# Design review: a minibinder against a hemerythrin-like domain

The target is a hemerythrin-like domain-containing protein from a Xanthomonadales bacterium; the sequence shown may be one domain of it. The binder is a 78-residue helical minibinder.

Target sequence: MQRKSDERQRRSHTVQLVPNTPAPGDDSNTPRGIVRRLLGMHRTIDTRLGILLKPDTELSPATCNTVIRSCLDDFQAIAREEARRVFPELQTQAVQAVGSSQRLSGRMQMAALSRRLVALFDDMLENEDVPARANLLLARSVLKKALLIRHRHFYQPMVAAVAATERARSVDAG

Starting design: SELLELFEEMVEAKKKVIESGGDKKDVKELKKAVKKVKKELKKLGFSSNSIEAFRAVVDVDPDELFKLAEELVEIIER

Structure prediction before any mutation:
Amino acid sequence: MQRKSDERQRRSHTVQLVPNTPAPGDDSNTPRGIVRRLLGMHRTIDTRLGILLKPDTELSPATCNTVIRSCLDDFQAIAREEARRVFPELQTQAVQAVGSSQRLSGRMQMAALSRRLVALFDDMLENEDVPARANLLLARSVLKKALLIRHRHFYQPMVAAVAATERARSVDAG
Amino acid sequence: SELLELFEEMVEAKKKVIESGGDKKDVKELKKAVKKVKKELKKLGFSSNSIEAFRAVVDVDPDELFKLAEELVEIIER
Repeated sequence: MQRKSDERQRRSHTVQLVPNTPAPGDDSNTPRGIVRRLLGMHRTIDTRLGILLKPDTELSPATCNTVIRSCLDDFQAIAREEARRVFPELQTQAVQAVGSSQRLSGRMQMAALSRRLVALFDDMLENEDVPARANLLLARSVLKKALLIRHRHFYQPMVAAVAATERARSVDAG
Repeated sequence: SELLELFEEMVEAKKKVIESGGDKKDVKELKKAVKKVKKELKKLGFSSNSIEAFRAVVDVDPDELFKLAEELVEIIER
């Protein structure tokens, strides 16, 4: 008997046949996995900007615009992933956390840097010429500072809050 | 260089506003320093968005001024 959705369900689905290899994505859904993915997305953007900044780069304006568009899209994807996976986790842990005023200051600083980065990308995309290297340097600098704030105020605390919860459960169970 | 000196002046003015909690004299001096930097950056061909991006980085971390300003001056004067 065969179903498109295969035999499931009501039972462990493939355990009886061939040893099931769990999807690698189990790590990607943990706080550490989420942070690793977000840091990788930032690194990709930084690398693309670095390529455009090389003094001997001979890319057409159209190629530069394609690279800059991908940087903007990836930066916005970072913001969406943070809204889905980072900020809800931090809010869930808020009762157990301290330092909320420093976190608010970090959110304001990050929001300002993010607005400037998006504006820089938009300006470069509206121009048909190769972007000036000074503007690319500024964009890369803004990205770097925004990442430092994100990591310090959001990513590290999220990972630490889960570790603290795990230790508390261990103590109670012991 | 002259650009570096203007950036340092702006950063010092910003620090004074922070230290005084927004005293009117300090805010007025900050506005003057910002105007000098903006005028000089415009002379060098920077757009308003570029100038605002630089200010946002300095507002977050005034001590990063030397690093960014030196890199900008190197690109401009090369």

The site lies on target helices and mixes two kinds of surface. L113, L120, A134, L137, L138 and V142 offer nonpolar patches, while R116, D123, R133 and K145 bring charge, and N127, N135 and S141 add polar groups.

The starting design, which is the first current lead, meets this site with F46 in a loop, helix 3 (N49 to V57), a second loop at V60 and D61, and helix 4 (L68 to I75). All structures and all gains, losses and neutral results below are computed, not measured.

## Design 1: L68->V + E71->L + I75->E

These three helix 4 mutations are together predicted to be strongly harmful, and the starting design remains the current lead. There, binder L68 rests against target L138, E71 against L137, and I75 against R133, A134 and L137. The model no longer places the mutant with confidence, so its new contacts cannot be read. A likely factor is I75->E, which puts a charge where a nonpolar side chain meets A134 and L137, but the three effects are not separated.

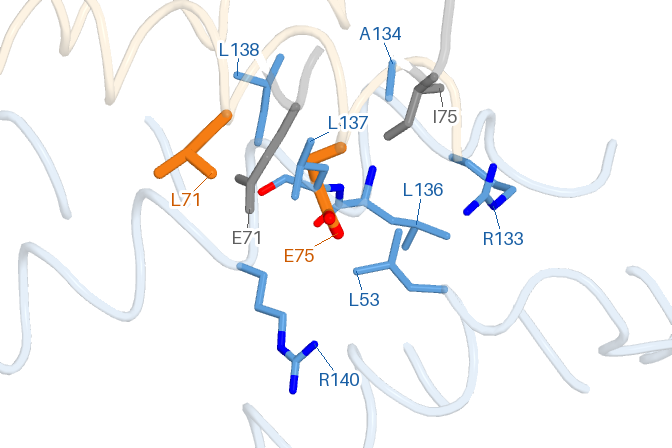
Mutations I75->E and E71->L laid onto the earlier design's pose near target R133, A134 and L137, with the old side chains gray, the new ones orange and the target's residues blue. Dashes in these pictures mark polar contacts in a single prediction; a bond that most other predictions lack is treated as absent in the text.

## Design 2: A53->V + F66->I + L68->V

This combination is predicted to be strongly harmful, and the lead does not change. Binder A53, on helix 3, sits against target L120, and L68, on helix 4, against L138. F66, also on helix 4, has no lasting contact with the target. Confidence in the binding pose is lost. Valine is bulkier than alanine, so crowding near L120 is one possible reason; the contacts cannot confirm it.

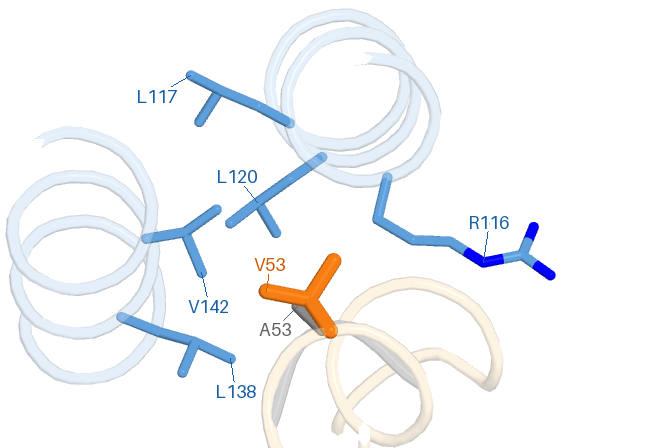
Mutation A53->V beside target R116, L120 and L138.

## Design 3: A56->P + V60->A + L72->A

Large harm is predicted here, and the starting design is kept. Binder L72, on helix 4, covers target A134, L137 and L138; V60, in a loop, covers L113; A56, on helix 3, only grazes L113 and R116. No reliable pose comes back for the mutant. L72->A and V60->A both trim nonpolar side chains that face nonpolar residues, which probably weakens the fit, although proline within helix 3 could be just as much to blame.

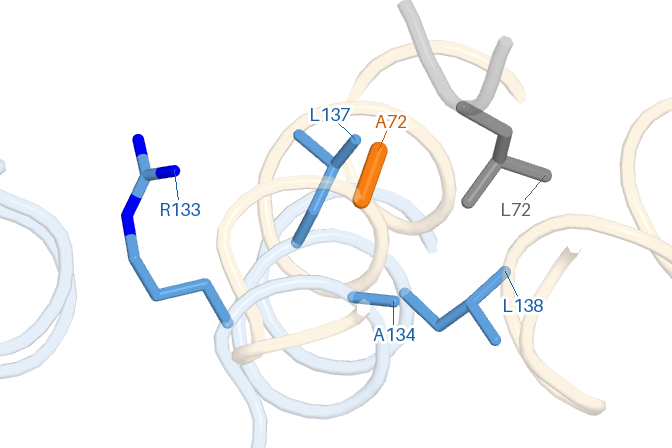
Mutation L72->A laid onto the earlier design's pose near target A134, L137 and L138.

## Design 4: V11->I + S47->R + V60->E

The set is predicted to be strongly harmful, so nothing is carried forward. V11, on helix 1, does not steadily touch the target. S47, in a loop, lightly meets target D123, and V60 lies against L113. The model cannot settle on a bound arrangement for the mutant. V60->E may be costly because it sets a charged group against nonpolar L113, but the other two mutations are not ruled out.

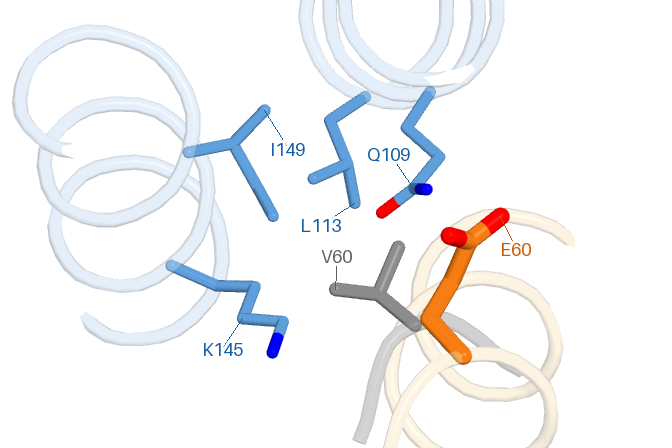
Mutation V60->E near target L113 and K145.

## Design 5: S47->K + S48->E + R55->Q

This design is predicted to be strongly helpful and becomes the current lead, with all three mutations carried forward. K47 lightly meets target N127 as well as D123, and its positive charge may suit D123, though arginine has the same charge and sits in the harmful Design 4. Neither E48 nor Q55, both on helix 3, steadily touches the target. Elsewhere, the backbone of binder A56 gains a hydrogen bond to K145, the salt bridge to K145 passes from D61 to D59, and V60 gives up L113. Which mutation brings the gain is not isolated.

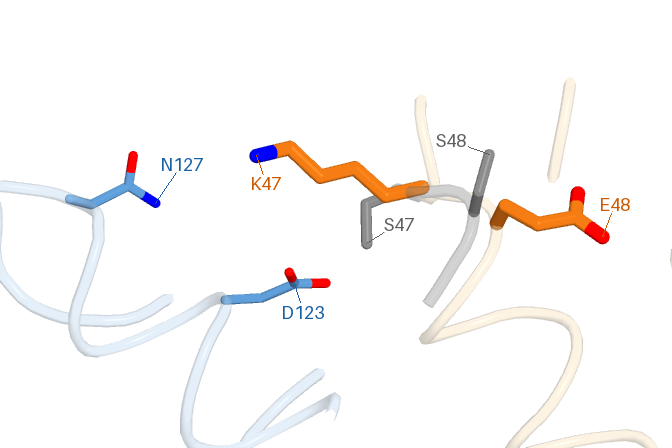
Mutations S47->K and S48->E near target D123 and N127.

## Design 6: S50->E + E52->K + V57->I

Set against the new lead, these helix 3 mutations are predicted to be strongly harmful, and the lead stands. Binder S50 hydrogen-bonds to target N135, E52 lies against R116 and forms a salt bridge with it, and V57 touches S141 and V142. The mutant has no dependable pose. E52->K reverses the charge facing R116, so repulsion may replace attraction; that is a reasonable suspect, not a proven cause.

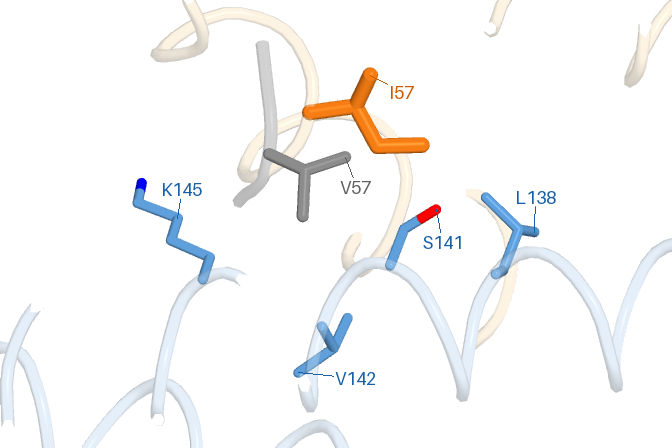
Mutation V57->I laid onto the earlier design's pose near target S141, V142 and K145.

## Design 7: E52->D + E64->V + L68->Y + E71->Y

The four mutations are jointly predicted to be strongly harmful, leaving the lead in place. In that lead, L68 nestles against target L137 and S141, E71 against L137, E52 holds its salt bridge with R116, and E64, on helix 4, lightly meets K144. The mutant's placement is too uncertain to trace any of this. Tyrosine is bulkier than leucine and carries a polar hydroxyl, so Y68 may fit poorly beside L137, though the blame could lie with any of the four.

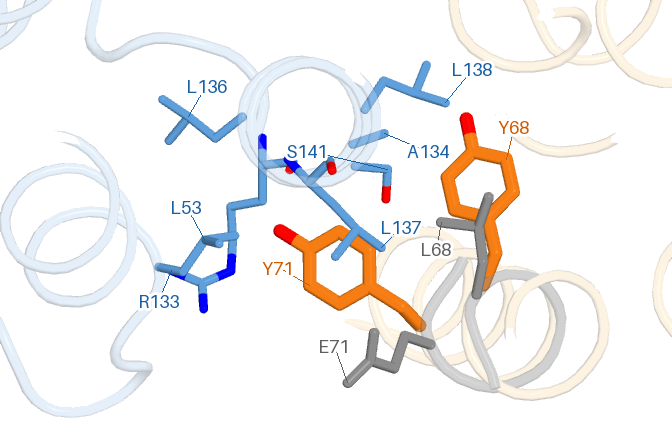
Mutations E71->Y and L68->Y laid onto the earlier design's pose near target L137 and S141.

## Design 8: S50->E + V57->L + F66->R

Strong harm is predicted, and the current lead is unchanged. S50 hydrogen-bonds to target N135, V57 touches S141 and V142, and F66 makes no steady target contact. The mutant's pose is not trustworthy. S50->E swaps a small neutral side chain for a larger charged one, which may disturb the contact with N135. The set does not show what V57->L does alone.

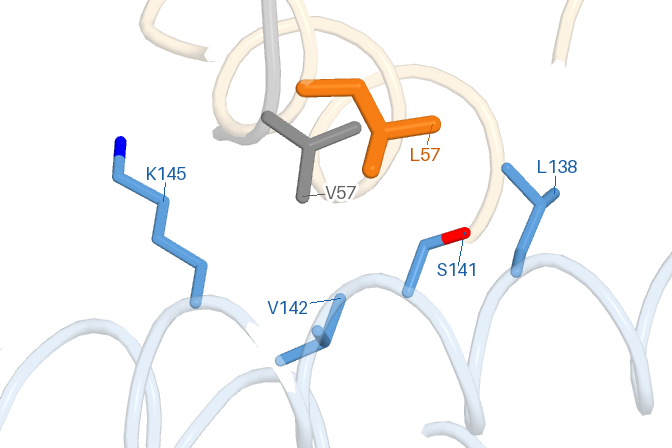
Mutation V57->L laid onto the earlier design's pose near target S141, V142 and K145.

## Design 9: F46->L + A56->M + L68->M

This set is predicted to be harmful, plainly but not drastically, and the lead is kept. Here the pose is readable. L46 only brushes target L138, where F46 covers both A134 and L138. M56 adds contacts with A112, L113 and R116, and its backbone keeps the hydrogen bond to K145. M68 holds L137 but loses S141. N49 and A53 also gain contacts with R116, yet E52 loses its salt bridge there, and that lost charge pairing may be part of the reason.

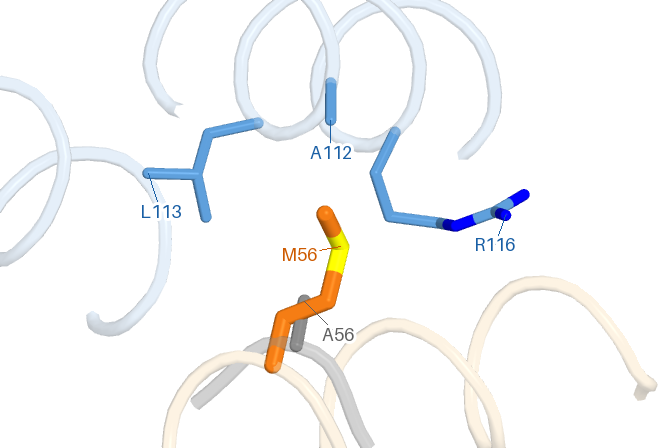
Mutation A56->M near target A112, L113 and R116.

## Design 10: F46->A + L68->M + E71->I

The set is predicted to be strongly harmful, and the lead carries on. F46 covers target A134 and L138, L68 meets L137 and S141, and E71 meets L137. No settled pose emerges for the mutant. F46->A removes a large aromatic side chain and leaves little to cover A134 and L138, a probable but unisolated cause.

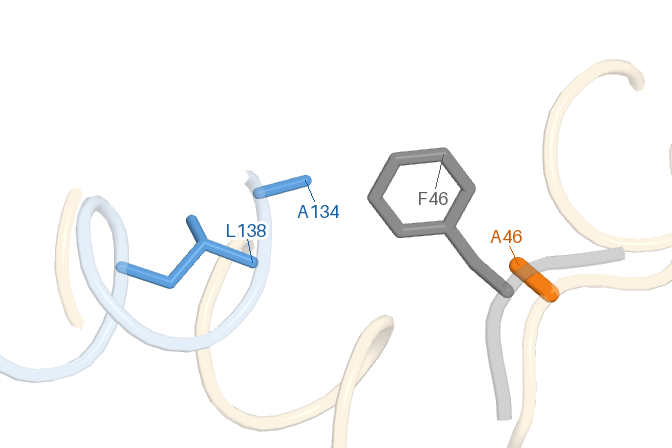
Mutation F46->A laid onto the earlier design's pose near target A134 and L138.

## Design 11: K47->F + D59->N + L68->Y

Together these are predicted to be strongly harmful, and the lead is retained. K47 lightly meets target D123 and N127, D59, in a loop, forms a salt bridge with K145, and L68 lies against L137 and S141. The mutant is not confidently placed. K47->F and D59->N each remove a charge that faces an opposite charge on the target, which may weaken the attraction, but L68->Y changes at the same time.

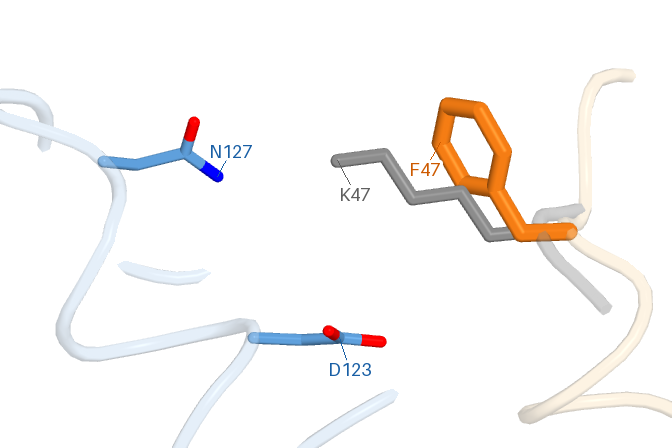
Mutation K47->F laid onto the earlier design's pose near target D123 and N127.

## Design 12: F46->L + V57->L + F66->L

This design is predicted to be helpful, a plain gain, and it becomes the current lead with all three mutations. L57 keeps V57's contacts with target S141 and V142 and extends them to K145, as its larger side chain might allow. In exchange, L46 only brushes L138, and D59 loses its salt bridge with K145. L66 still has no steady target contact. V57->L also sits in the harmful Design 8, so its effect seems to depend on its companions, and the gain belongs to the set.

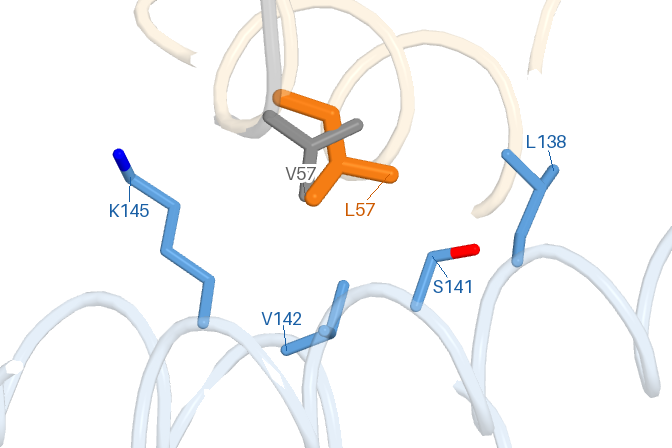
Mutation V57->L near target L138, S141, V142 and K145.

## Design 13: K14->Q + L41->F + L46->F + V60->L

The set is predicted to be helpful, a plain gain, and becomes the current lead, returning position 46 to phenylalanine. F46 covers target A134 again, perhaps because its aromatic side chain is larger than leucine's. L60 keeps V60's contact with K145. Q14 on helix 1 and F41 on helix 2 do not steadily touch the target. Elsewhere, K47 gains a hydrogen bond to N127, D59 regains its salt bridge with K145, and L72 adds contact with L138. The contacts do not reveal which mutation matters most.

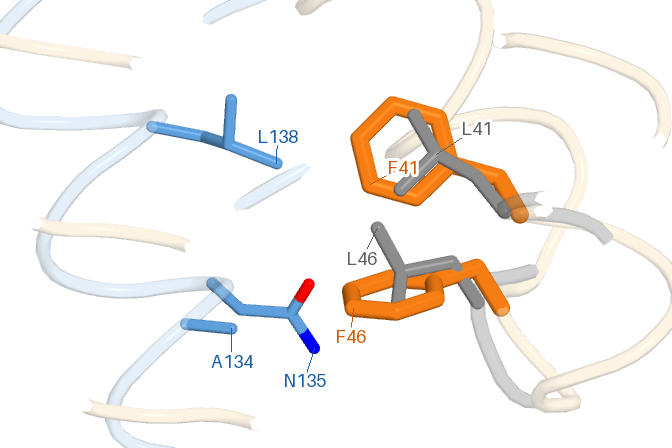
Mutations L46->F and L41->F near target A134, N135 and L138.

## Design 14: N49->R + S50->W + L57->D

These helix 3 mutations are predicted to be strongly harmful, and the lead holds. N49 touches target A119 and D123 and hydrogen-bonds to D123, S50 hydrogen-bonds to N135, and L57 lies against S141, V142 and K145. The mutant's pose cannot be relied on. L57->D puts a charged side chain where a nonpolar one meets V142, a likely cost even with K145 close by, but the other two mutations could matter as much.

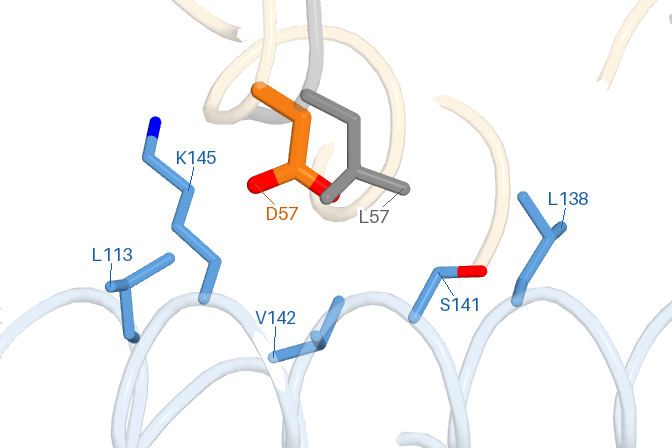
Mutation L57->D laid onto the earlier design's pose near target S141, V142 and K145.

## Design 15: E52->K + L57->W + L72->M

The set is predicted to be strongly harmful, and the lead stays, even though this mutant has a readable pose. K52 still touches target R116, and its backbone hydrogen-bonds to it, but the salt bridge is gone. W57 meets L138 and S141 and gives up V142 and K145. M72 keeps L72's contacts with A134, L137 and L138, and K47 loses its hydrogen bond to N127. Like charges at K52 and R116 may explain part of the drop, though L57->W could also contribute.

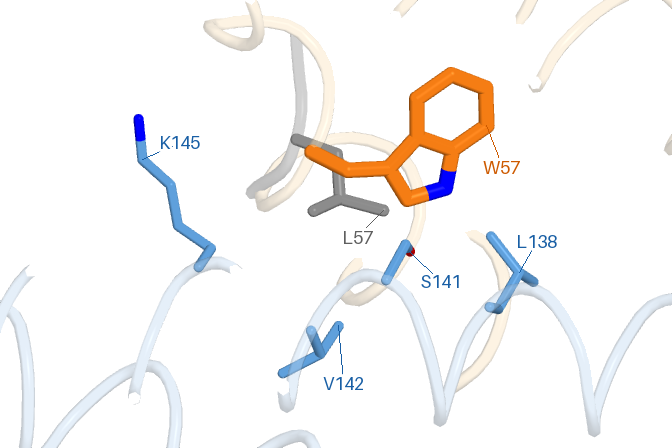
Mutation L57->W near target L138, S141, V142 and K145.

The best design overall is Design 13, predicted to be far better than the starting design, with a confidently modelled interface.

Final design: SELLELFEEMVEAQKKVIESGGDKKDVKELKKAVKKVKKEFKKLGFKENSIEAFQALVDLDPDELLKLAEELVEIIER

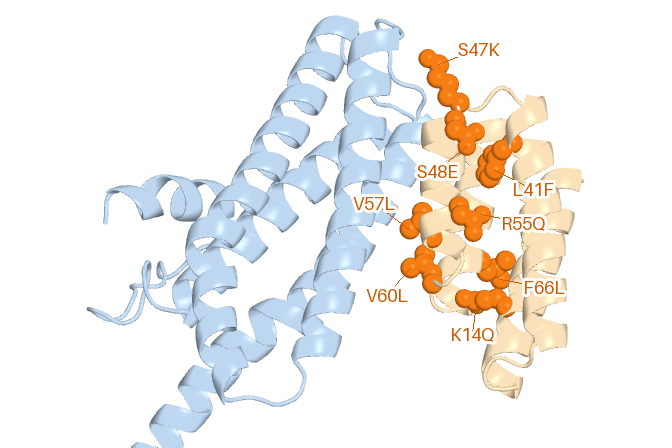
The whole final complex, with the target pale blue, the binder pale orange and the side chains that differ from the start shown as orange spheres.

## What this target wants from a binder

The predictions favor a binder that matches the site's nonpolar patches and its charges separately. On helix 4, L68, L72 and I75 cover target A134, L137 and L138, and nonpolar side chains suit them. At 68, valine, methionine and tyrosine appear only in harmful sets, so leucine is the safest choice. E71 is also best left alone: leucine, tyrosine and isoleucine there occur only in harmful sets, for reasons the contacts do not settle.

On helix 3, position 57 favors leucine against S141, V142 and K145. It appears in one harmful set but also in a helpful one, while isoleucine, aspartate and tryptophan appear only in harmful sets. E52 is best kept as glutamate to face R116, since both sets with lysine and the one with aspartate are harmful. N49 and S50 supply hydrogen bonds to D123 and N135, and no replacement tested at either belongs to a helpful design. A53 and A56 are best kept small, although the evidence for each is thin.

In the loops, position 46 favors phenylalanine over A134. Leucine there appears in one harmful and one helpful set, alanine only in a harmful one. Lysine at 47 suits D123 and N127, whereas arginine and phenylalanine appear in harmful sets. D59 can pair with K145, though one helpful design lacks that salt bridge, so it looks useful rather than essential. Position 60 favors leucine, with alanine and glutamate both found in harmful sets.

Above all, the predictions advise against putting charge into the nonpolar contacts or placing a positive side chain opposite R116. Because the mutations are tested in groups, these preferences are best treated as starting points for single-mutation tests.